Interviewer: A phenylalanine sits on a target loop, amid a surface rich in acidic side chains. The target is a Bacillaceae protein containing a sporulation initiation phosphotransferase B C-terminal domain, and the binder is an 89-residue minibinder.

The target sequence: MNNDNKQNDLKIVNILSHSRHDWMNKLQLIKGNLSLEKYDRIKDIIEEIVIEAQQESKLCNLKMPCFASFLLTYNWNNHPIYVEYEVLGDVTVLEHFDERVTQWCSGFLGILNQTVDSTYENHLCITIDTDTTGHETVKFKVDFEGKINHIHHVEEWLHSSEGTKLLPDDFHIDTFELNTTISL

The starting binder: MESISAEELRRYLAEFERTYDATAAAARDLSVEELKATADNFKARAREYRERADLGADSPDGPEAEELVNEILRVQYRMRSLYRRKHLQ

Backbone model:
Amino acid sequence: MNNDNKQNDLKIVNILSHSRHDWMNKLQLIKGNLSLEKYDRIKDIIEEIVIEAQQESKLCNLKMPCFASFLLTYNWNNHPIYVEYEVLGDVTVLEHFDERVTQWCSGFLGILNQTVDSTYENHLCITIDTDTTGHETVKFKVDFEGKINHIHHVEEWLHSSEGTKLLPDDFHIDTFELNTTISL
Amino acid sequence: MESISAEELRRYLAEFERTYDATAAAARDLSVEELKATADNFKARAREYRERADLGADSPDGPEAEELVNEILRVQYRMRSLYRRKHLQ
């Protein structure tokens, strides 16, 4: 067995360990509420787990593996920003956008990590809206809430060659929020 | 716009917590639109409190006000999570 196969096996074991800790935490939460006889709360927790699983399936079915891997593992490290995502509409194949979307998101989160106030609650929600019933393109939406200490650095990045690799329709930024929509 | 005191923020935090608890208890019976309206209200008010607390950052109660705003933001995010769960169902 060569070093490449061993390195892949170690990555797989690490991924399975993170997954195991996640579902163990969910089971411990259910077990705790069962001991307190909070059956309505348990129902809510199970519904949350089902929604999370459905959203993960939709993300993976977009056929953007680099992007999916980036999003699904981002919160495994202690970043000053907590990242959430939503996939809306019927799933469509977006394979052609994988590299650009991943590079843009990685760069965007990179500049935010450098500029946010880590003592504040910093949340980013990424929405992939695949509903094209009005003949519109797929929308990639970014909504940040928190505190940005150096707004000009974020604005400069958004206007840079990296920030314009996706073509944002427009963006709004101030100290406490940032939002933009990109038509893919 | 005027700064906001820690005493005012304590009252607003308590109001946020009561509203959240009541909304969470009734969430199965509330529409997506009703949950969105409450979440949007929390977001707008939390934004206002952040701005006003920053104006008073140098006052004697500034550090406590900042901590209370962070607690209000955590309640606001829990409220958004209630809306989001219903929206994604």
């Amino acid at each position: 067995m060569n070093n490449d196969n061993k390195q892949n096996d170690l990555k797989i074991v690490n991924i399975l360990s993170h997954s195991r800790h996640d579902w163990m935490n969910k089971l411990q939460l259910i077990k705790g509420n069962l001991s307190l006889e909070k059956y309505d709360r348990i129902k809510d927790i199970i519904e949350e787990i089902v929604i999370e699983a459905q959203q993960e399936s939709k993300l993976c079915n977009l056929k953007m593996p680099c992007f999916a891997s980036f999003l699904l593992t981002y919160n495994w490290n202690n970043h000053p920003i907590y990242v959430e995502y939503e996939v809306l509409g019927d799933v469509t194949v977006l394979e052609h956008f994988d590299e650009r979307v991943t590079q843009w998101c990685s760069g965007f989160l990179g500049i935010l990590n450098q500029t946010v106030d880590s003592t504040y609650e910093n949340h980013l929600c990424i929405t992939i809206d695949t509903d094209t019933t009005g003949h519109e393109t797929v929308k990639f939406k970014v909504d940040f809430e928190g505190k940005i200490n150096h707004i000009h650095h974020v604005e400069e990045w958004l206007h840079s060659s990296e920030g314009t690799k996706l073509l944002p329709d427009d963006f709004h930024i101030d100290t406490f929020e940032l939002n933009t929509t990109i038509s893919l | 716009m005027e700064s906001i005191s820690a005493e005012e923020l304590r009252r607003y935090l308590a109001e946020f917590e009561r509203t959240y608890d009541a909304t969470a208890a009734a969430a199965r019976d509330l529409s997506v639109e009703e949950l969105k309206a409450t979440a949007d209200n929390f977001k707008a008010r939390a934004r206002e409190y952040r701005e006003r607390a920053d104006l008073g950052a140098d006052s004697p109660d500034g550090p406590e006000a900042e901590e209370l705003v962070n607690e209000i933001l955590r309640v606001q995010y829990r409220m958004r999570s209630l809306y989001r769960r219903k929206h994604l169902q």

How do they meet?

Designer: The binder's second helix lies against that phenylalanine, Phe176, while its third runs from the target's Tyr120 loop across acidic strands. None of these binders has been made or tested, so every structure and outcome is a prediction. Each design is compared with the template, the best one so far.

Interviewer: Take isoleucine in place of Leu73 and lysine in place of Arg84, both in the binder's third helix. Do they improve binding, or are they a liability?

Designer: They're a predicted liability, so the template stays. Ile73 sits more snugly against the target's Glu121, but where Arg84 forms salt bridges with the target's Glu84 and Glu86, the shorter lysine bridges only Glu84. That loss may be the cost, though neither edit is isolated.

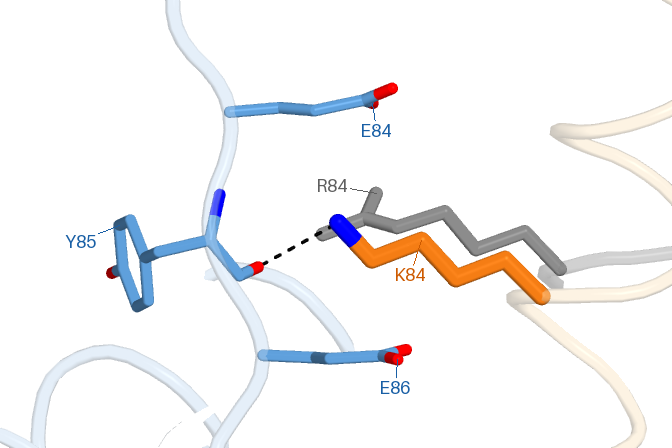
Lysine in place of Arg84, with the old side chain gray, the new one orange, and target residues Glu84, Tyr85 and Glu86 blue. The close-ups each come from a single predicted structure, whose polar contacts are dashed; the discussion ignores those that don't recur across predictions.

Interviewer: Does valine in place of Ala6, with glutamate in place of Asp54, weaken or strengthen binding?

Designer: It strengthens predicted binding, and both edits enter the template. Position 6, in the first helix, has no lasting target contact. In the second helix, Glu54 keeps aspartate's salt bridge to the target's Lys147 and its contact with Phe176, but here lacks the hydrogen bond to Tyr120. Those contacts don't explain the gain.

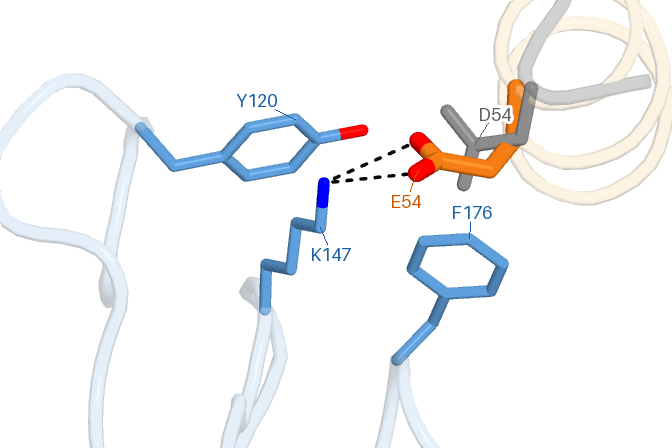
Glutamate in place of Asp54, with target residues Tyr120, Lys147 and Phe176.

Interviewer: Does proline in place of Ser3 make the binder stickier?

Designer: No, it's modelled as about equally sticky and isn't kept. Proline restricts the backbone, but neither residue engages the target from this loop near the start of the binder.

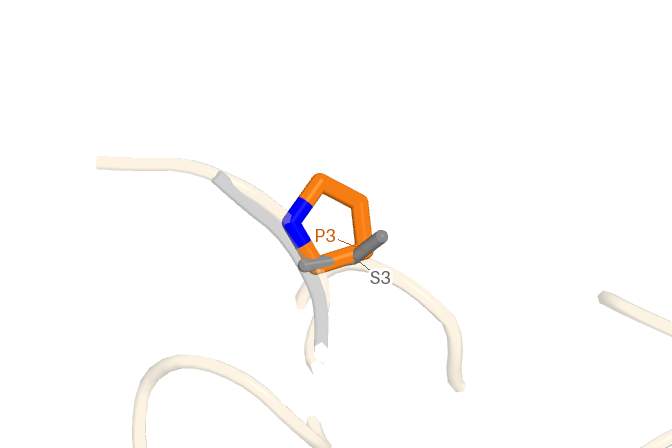
Proline in place of Ser3, with no target residue near enough to show.

Interviewer: Sort isoleucine in place of Glu66: stronger binder, weaker binder, or no change?

Designer: No change is predicted, so glutamate stays. From the third helix, it touches the target's Tyr120 and hydrogen-bonds to Thr119, but lies near the similarly charged Asp117. Isoleucine keeps the ring contact while removing both the bond and the repulsion, which may offset each other. Some contacts elsewhere also lapse.

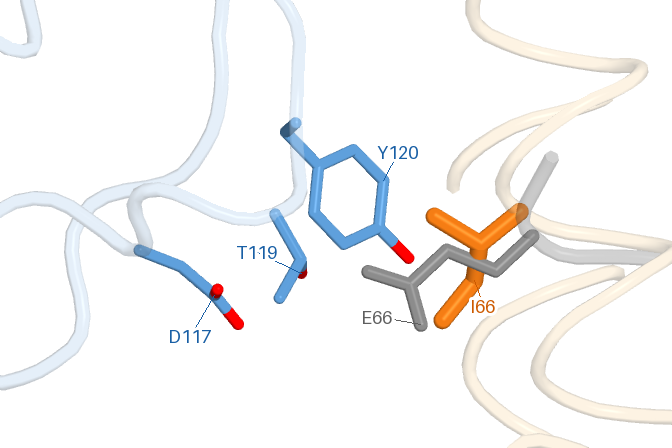
Isoleucine in place of Glu66, with target residues Asp117, Thr119 and Tyr120.

Interviewer: Say the binder has alanine in place of Leu73. Gain, loss, or no real change?

Designer: A predicted gain, and this becomes the template. Leucine here rests against the target's Tyr120 and Glu121, whereas alanine touches only Glu121. The binder's Arg50 also loses a hydrogen bond to the backbone of target Phe176. Perhaps a small side chain lets the helix settle against the Tyr120 loop, but the contacts alone don't show why it helps.

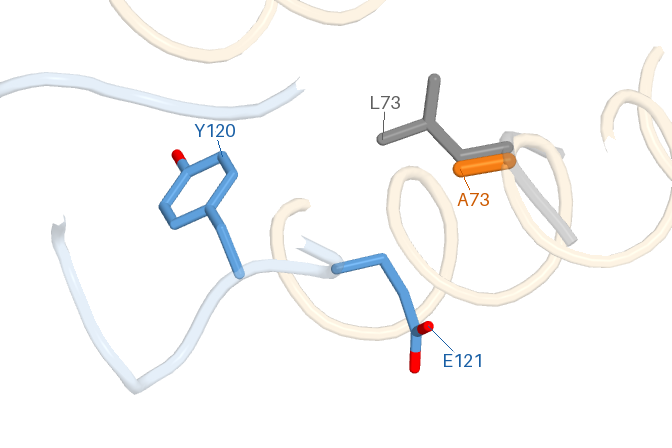
Alanine in place of Leu73, with target residues Tyr120 and Glu121.

Interviewer: Is arginine in place of Glu51, with phenylalanine in place of Gln76, an improvement or a liability?

Designer: A computed liability, so neither is kept. Arg51, in the second helix, stays against the target's Phe176 and adds salt bridges to Asp174 and Glu177, but the binder's Arg47 loses its own bridge to Asp174. In the third helix, Phe76 replaces a hydrogen bond to the target's Glu145 with a nonpolar ring against that charge. Either competition between arginines or the lost bond could be responsible.

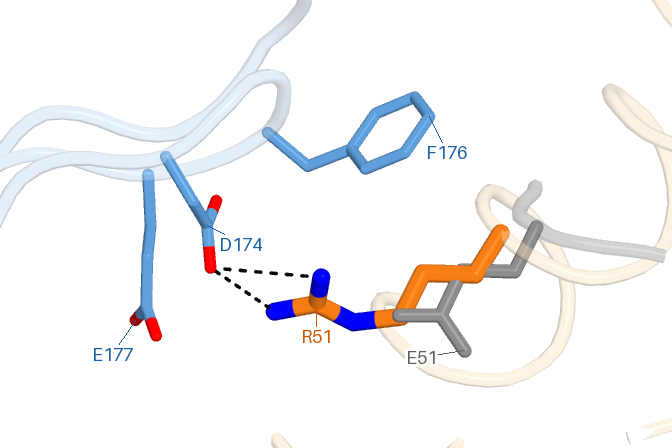
Arginine in place of Glu51, with target residues Asp174, Phe176 and Glu177.

Interviewer: On the current template, does isoleucine in place of Glu66 weaken or strengthen binding?

Designer: It strengthens binding in the prediction and is carried forward. Again it sheds the repulsion from the target's Asp117 and the hydrogen bond to Thr119, but now it nestles against both Thr119 and Tyr120. The binder's Val69 joins it on Tyr120, while Ala73 leaves the target's Glu121. Only Ala73 distinguishes this design from the earlier one with isoleucine here, so the smaller neighbour may allow this fit.

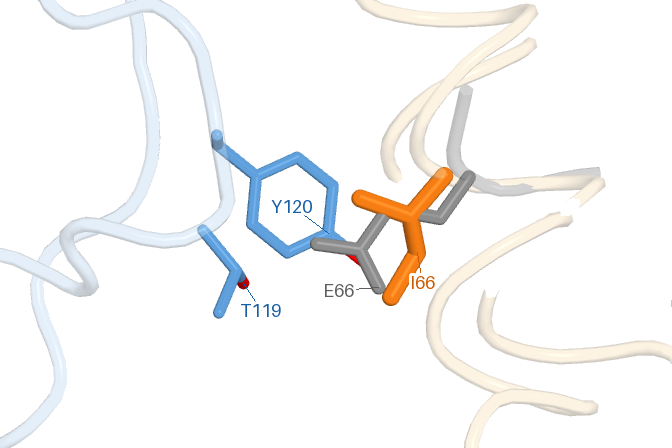
Isoleucine in place of Glu66, with target residues Thr119 and Tyr120.

Interviewer: Is the binder stickier with lysine in place of Arg47?

Designer: No, it's expected to be about as sticky, and arginine stays. From the second helix, both bridge the target's Asp174 and Glu177 and touch Phe176, with lysine also lying against Glu177. Either positive side chain seems to suit this acidic pair.

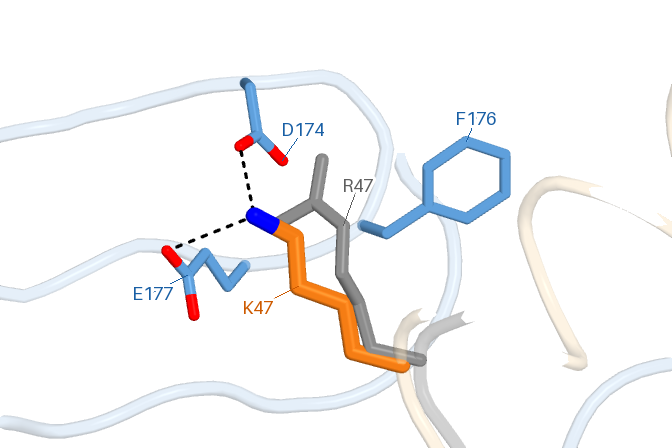
Lysine in place of Arg47, with target residues Asp174, Phe176 and Glu177.

Interviewer: Where does aspartate in place of Arg50 belong: stronger, weaker, or no change?

Designer: It's predicted to be far weaker and is dropped. Arg50 reaches from the second helix to the target's Tyr120, Gly146 and Phe176, and hydrogen-bonds to the Gly146 backbone. Aspartate keeps Phe176 and gains a salt bridge to Lys147, but loses the rest. The binder's Glu54 also loses a hydrogen bond it makes to Tyr120 in this template. A short acid apparently can't replace a long side chain spanning several loops.

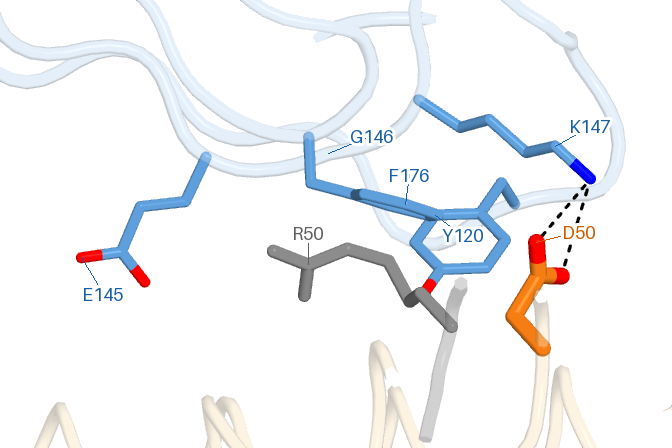
Aspartate in place of Arg50, with target residues Tyr120, Gly146, Lys147 and Phe176.

Interviewer: Suppose we put glutamine in place of Glu51. Gain, loss, or no real change?

Designer: No real change in predicted binding, so the template holds. Both side chains lean on the target's Phe176, suggesting that this contact doesn't need a negative charge.

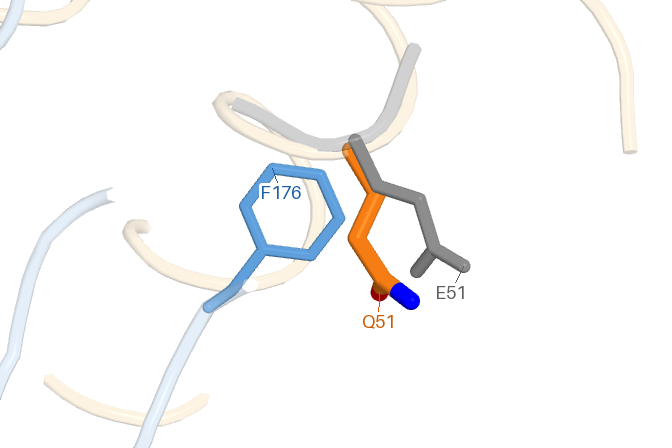
Glutamine in place of Glu51, with target residue Phe176.

Interviewer: Does serine in place of Glu54 improve binding, or is it a liability?

Designer: Neither; it's modelled as neutral and isn't kept. Serine still touches the target's Lys147 and Phe176. It gives up the Lys147 salt bridge and the Tyr120 hydrogen bond, but escapes the negative charge of Asp117, which may compensate.

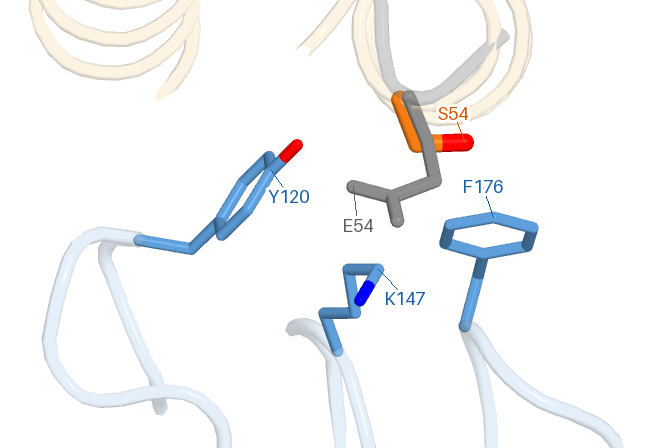
Serine in place of Glu54, with target residues Tyr120, Lys147 and Phe176.

Interviewer: Does asparagine in place of Arg28, with threonine in place of Tyr77, weaken or strengthen binding?

Designer: Neither; predicted binding is steady, and the template stays. In the first helix, Asn28 loses arginine's salt bridge to the target's Asp40. In the third, Tyr77 rests on the target's His123, while threonine only grazes His123 and Glu84. Neither original contact looks essential.

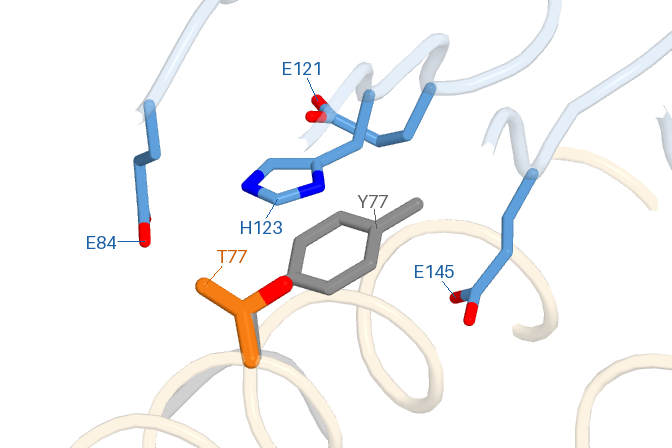
Threonine in place of Tyr77, with target residues Glu84, Glu121, His123 and Glu145.

Interviewer: Does threonine in place of Tyr77, on its own, make the binder stickier?

Designer: No, it's computed to be about equally sticky and isn't adopted. The ring's contact with the target's His123 goes, and the binder's Ala73 regains the target's Glu121. This also suggests that the Arg28 edit isn't masking a large effect in the paired design.

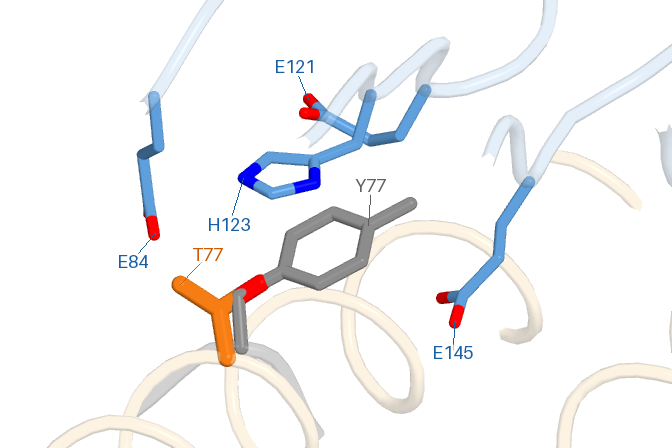
Threonine in place of Tyr77, beside target residues Glu84, Glu121, His123 and Glu145.

Interviewer: Sort leucine in place of Arg74: stronger, weaker, or no change?

Designer: No change is expected, so arginine remains. This third-helix position loses its salt bridge to the target's Glu121, but leucine still lies against that residue. Packing may be enough, although new contacts between the binder's Arg85 and the target's Asp44 could also compensate.

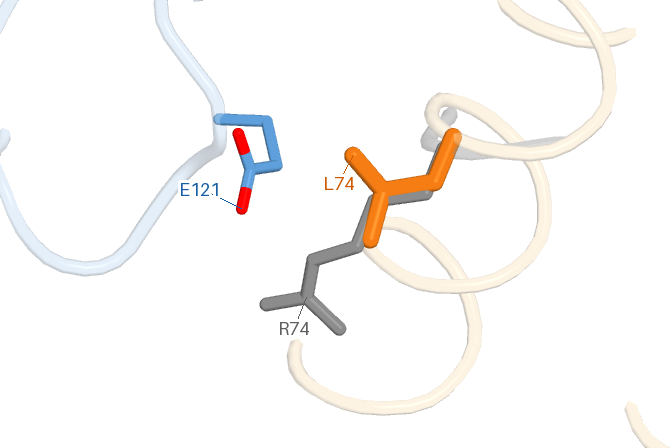
Leucine in place of Arg74, with target residue Glu121.

Interviewer: Say the design has lysine in place of Arg80. Gain, loss, or no real change?

Designer: No real change is predicted, and the edit is left out. Arginine bridges from the third helix to the target's Glu84 and Glu145, while lysine merely brushes Cys125 and Glu145. The binder's Lys43 gains a bridge to the target's Asp143, but the contacts don't fully explain the tolerance.

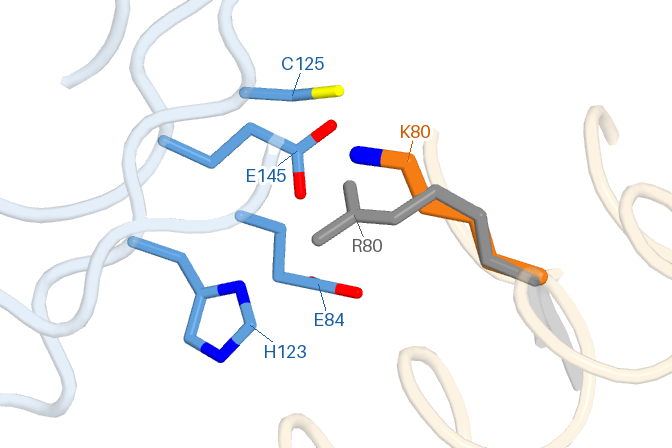
Lysine in place of Arg80, with target residues Glu84, His123, Cys125 and Glu145.

Interviewer: Is methionine in place of Glu54 an improvement or a liability?

Designer: Neither; it's neutral in the prediction, and glutamate stays. Like serine, methionine touches the target's Lys147 and Phe176 without the salt bridge, the hydrogen bond or the Asp117 repulsion. That such different side chains fare alike suggests a permissive position.

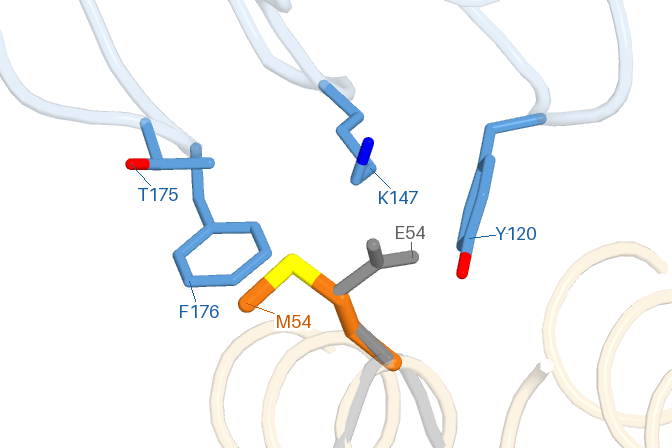
Methionine in place of Glu54, with target residues Tyr120, Lys147, Thr175 and Phe176.

Interviewer: Does arginine in place of Tyr77 weaken or strengthen binding?

Designer: Neither; modelled binding holds steady, so tyrosine remains. Arginine keeps the contact with the target's His123 and adds a salt bridge to Glu121. Surface charges are already well solvated by water, which may be why pairing them brings so little.

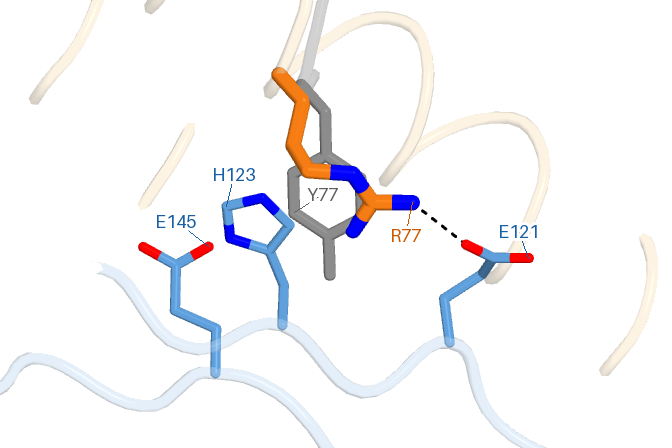
Arginine in place of Tyr77, with target residues Glu121, His123 and Glu145.

Interviewer: Does asparagine in place of Arg85 make the binder stickier?

Designer: No, it's predicted to be about as sticky and isn't kept. Near the end of the third helix, arginine touches the target's Ile51 and forms a salt bridge with Glu48. Asparagine retains only Ile51, so that bridge appears dispensable.

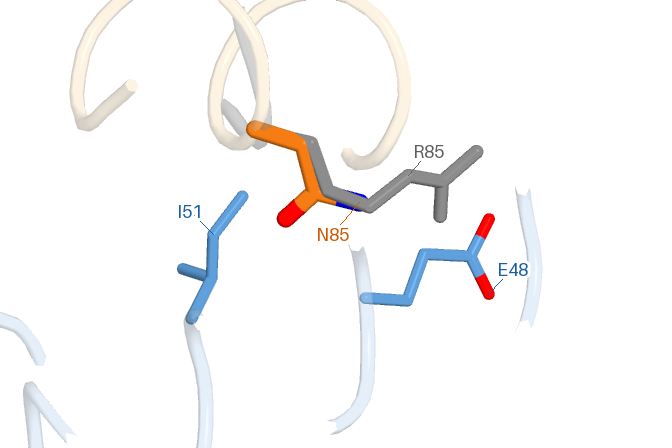
Asparagine in place of Arg85, with target residues Glu48 and Ile51.

Interviewer: Which design ranks highest in the series?

Designer: The one with valine in place of Ala6, glutamate in place of Asp54, isoleucine in place of Glu66 and alanine in place of Leu73. Its predicted binding is far better than the starting design's, and its interface is modelled with confidence.

Its sequence: MESISVEELRRYLAEFERTYDATAAAARDLSVEELKATADNFKARAREYRERAELGADSPDGPEAIELVNEIARVQYRMRSLYRRKHLQ

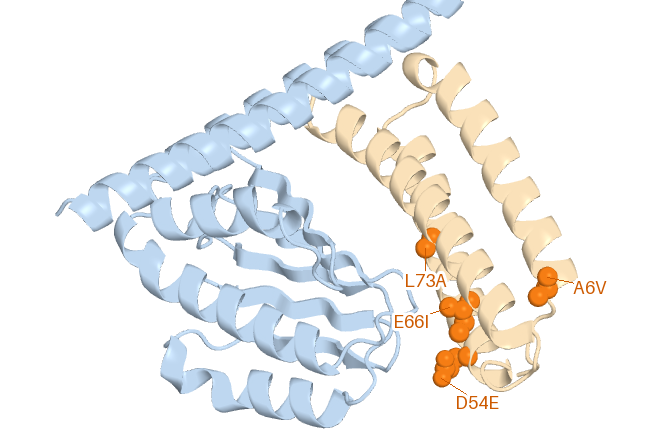
The whole complex, with the target pale blue, the binder pale orange, and side chains that differ from the start as orange spheres.

Interviewer: So what does this target want from a binder?

Designer: The predictions favor a close fit to the target loops bearing Tyr120, Gly146 and Phe176. On the binder, that means arginine at 50 for reach and a backbone hydrogen bond, a small residue at 73 and, alongside it, nonpolar isoleucine at 66.

Facing the acidic strands, the favored designs have arginine or lysine at 47, a hydrogen-bonding glutamine at 76 and arginine at 84, though the case for the last two rests on paired edits. Binder positions 54, 74, 77, 80 and 85 tolerate the alternatives tried on the best template, and 51 accepts glutamine.

The predictions argue most strongly against aspartate at 50. They also disfavor Ile73 with Lys84, and Arg51 with Phe76. Even on so acidic a target, an extra salt bridge is no assurance of better predicted binding.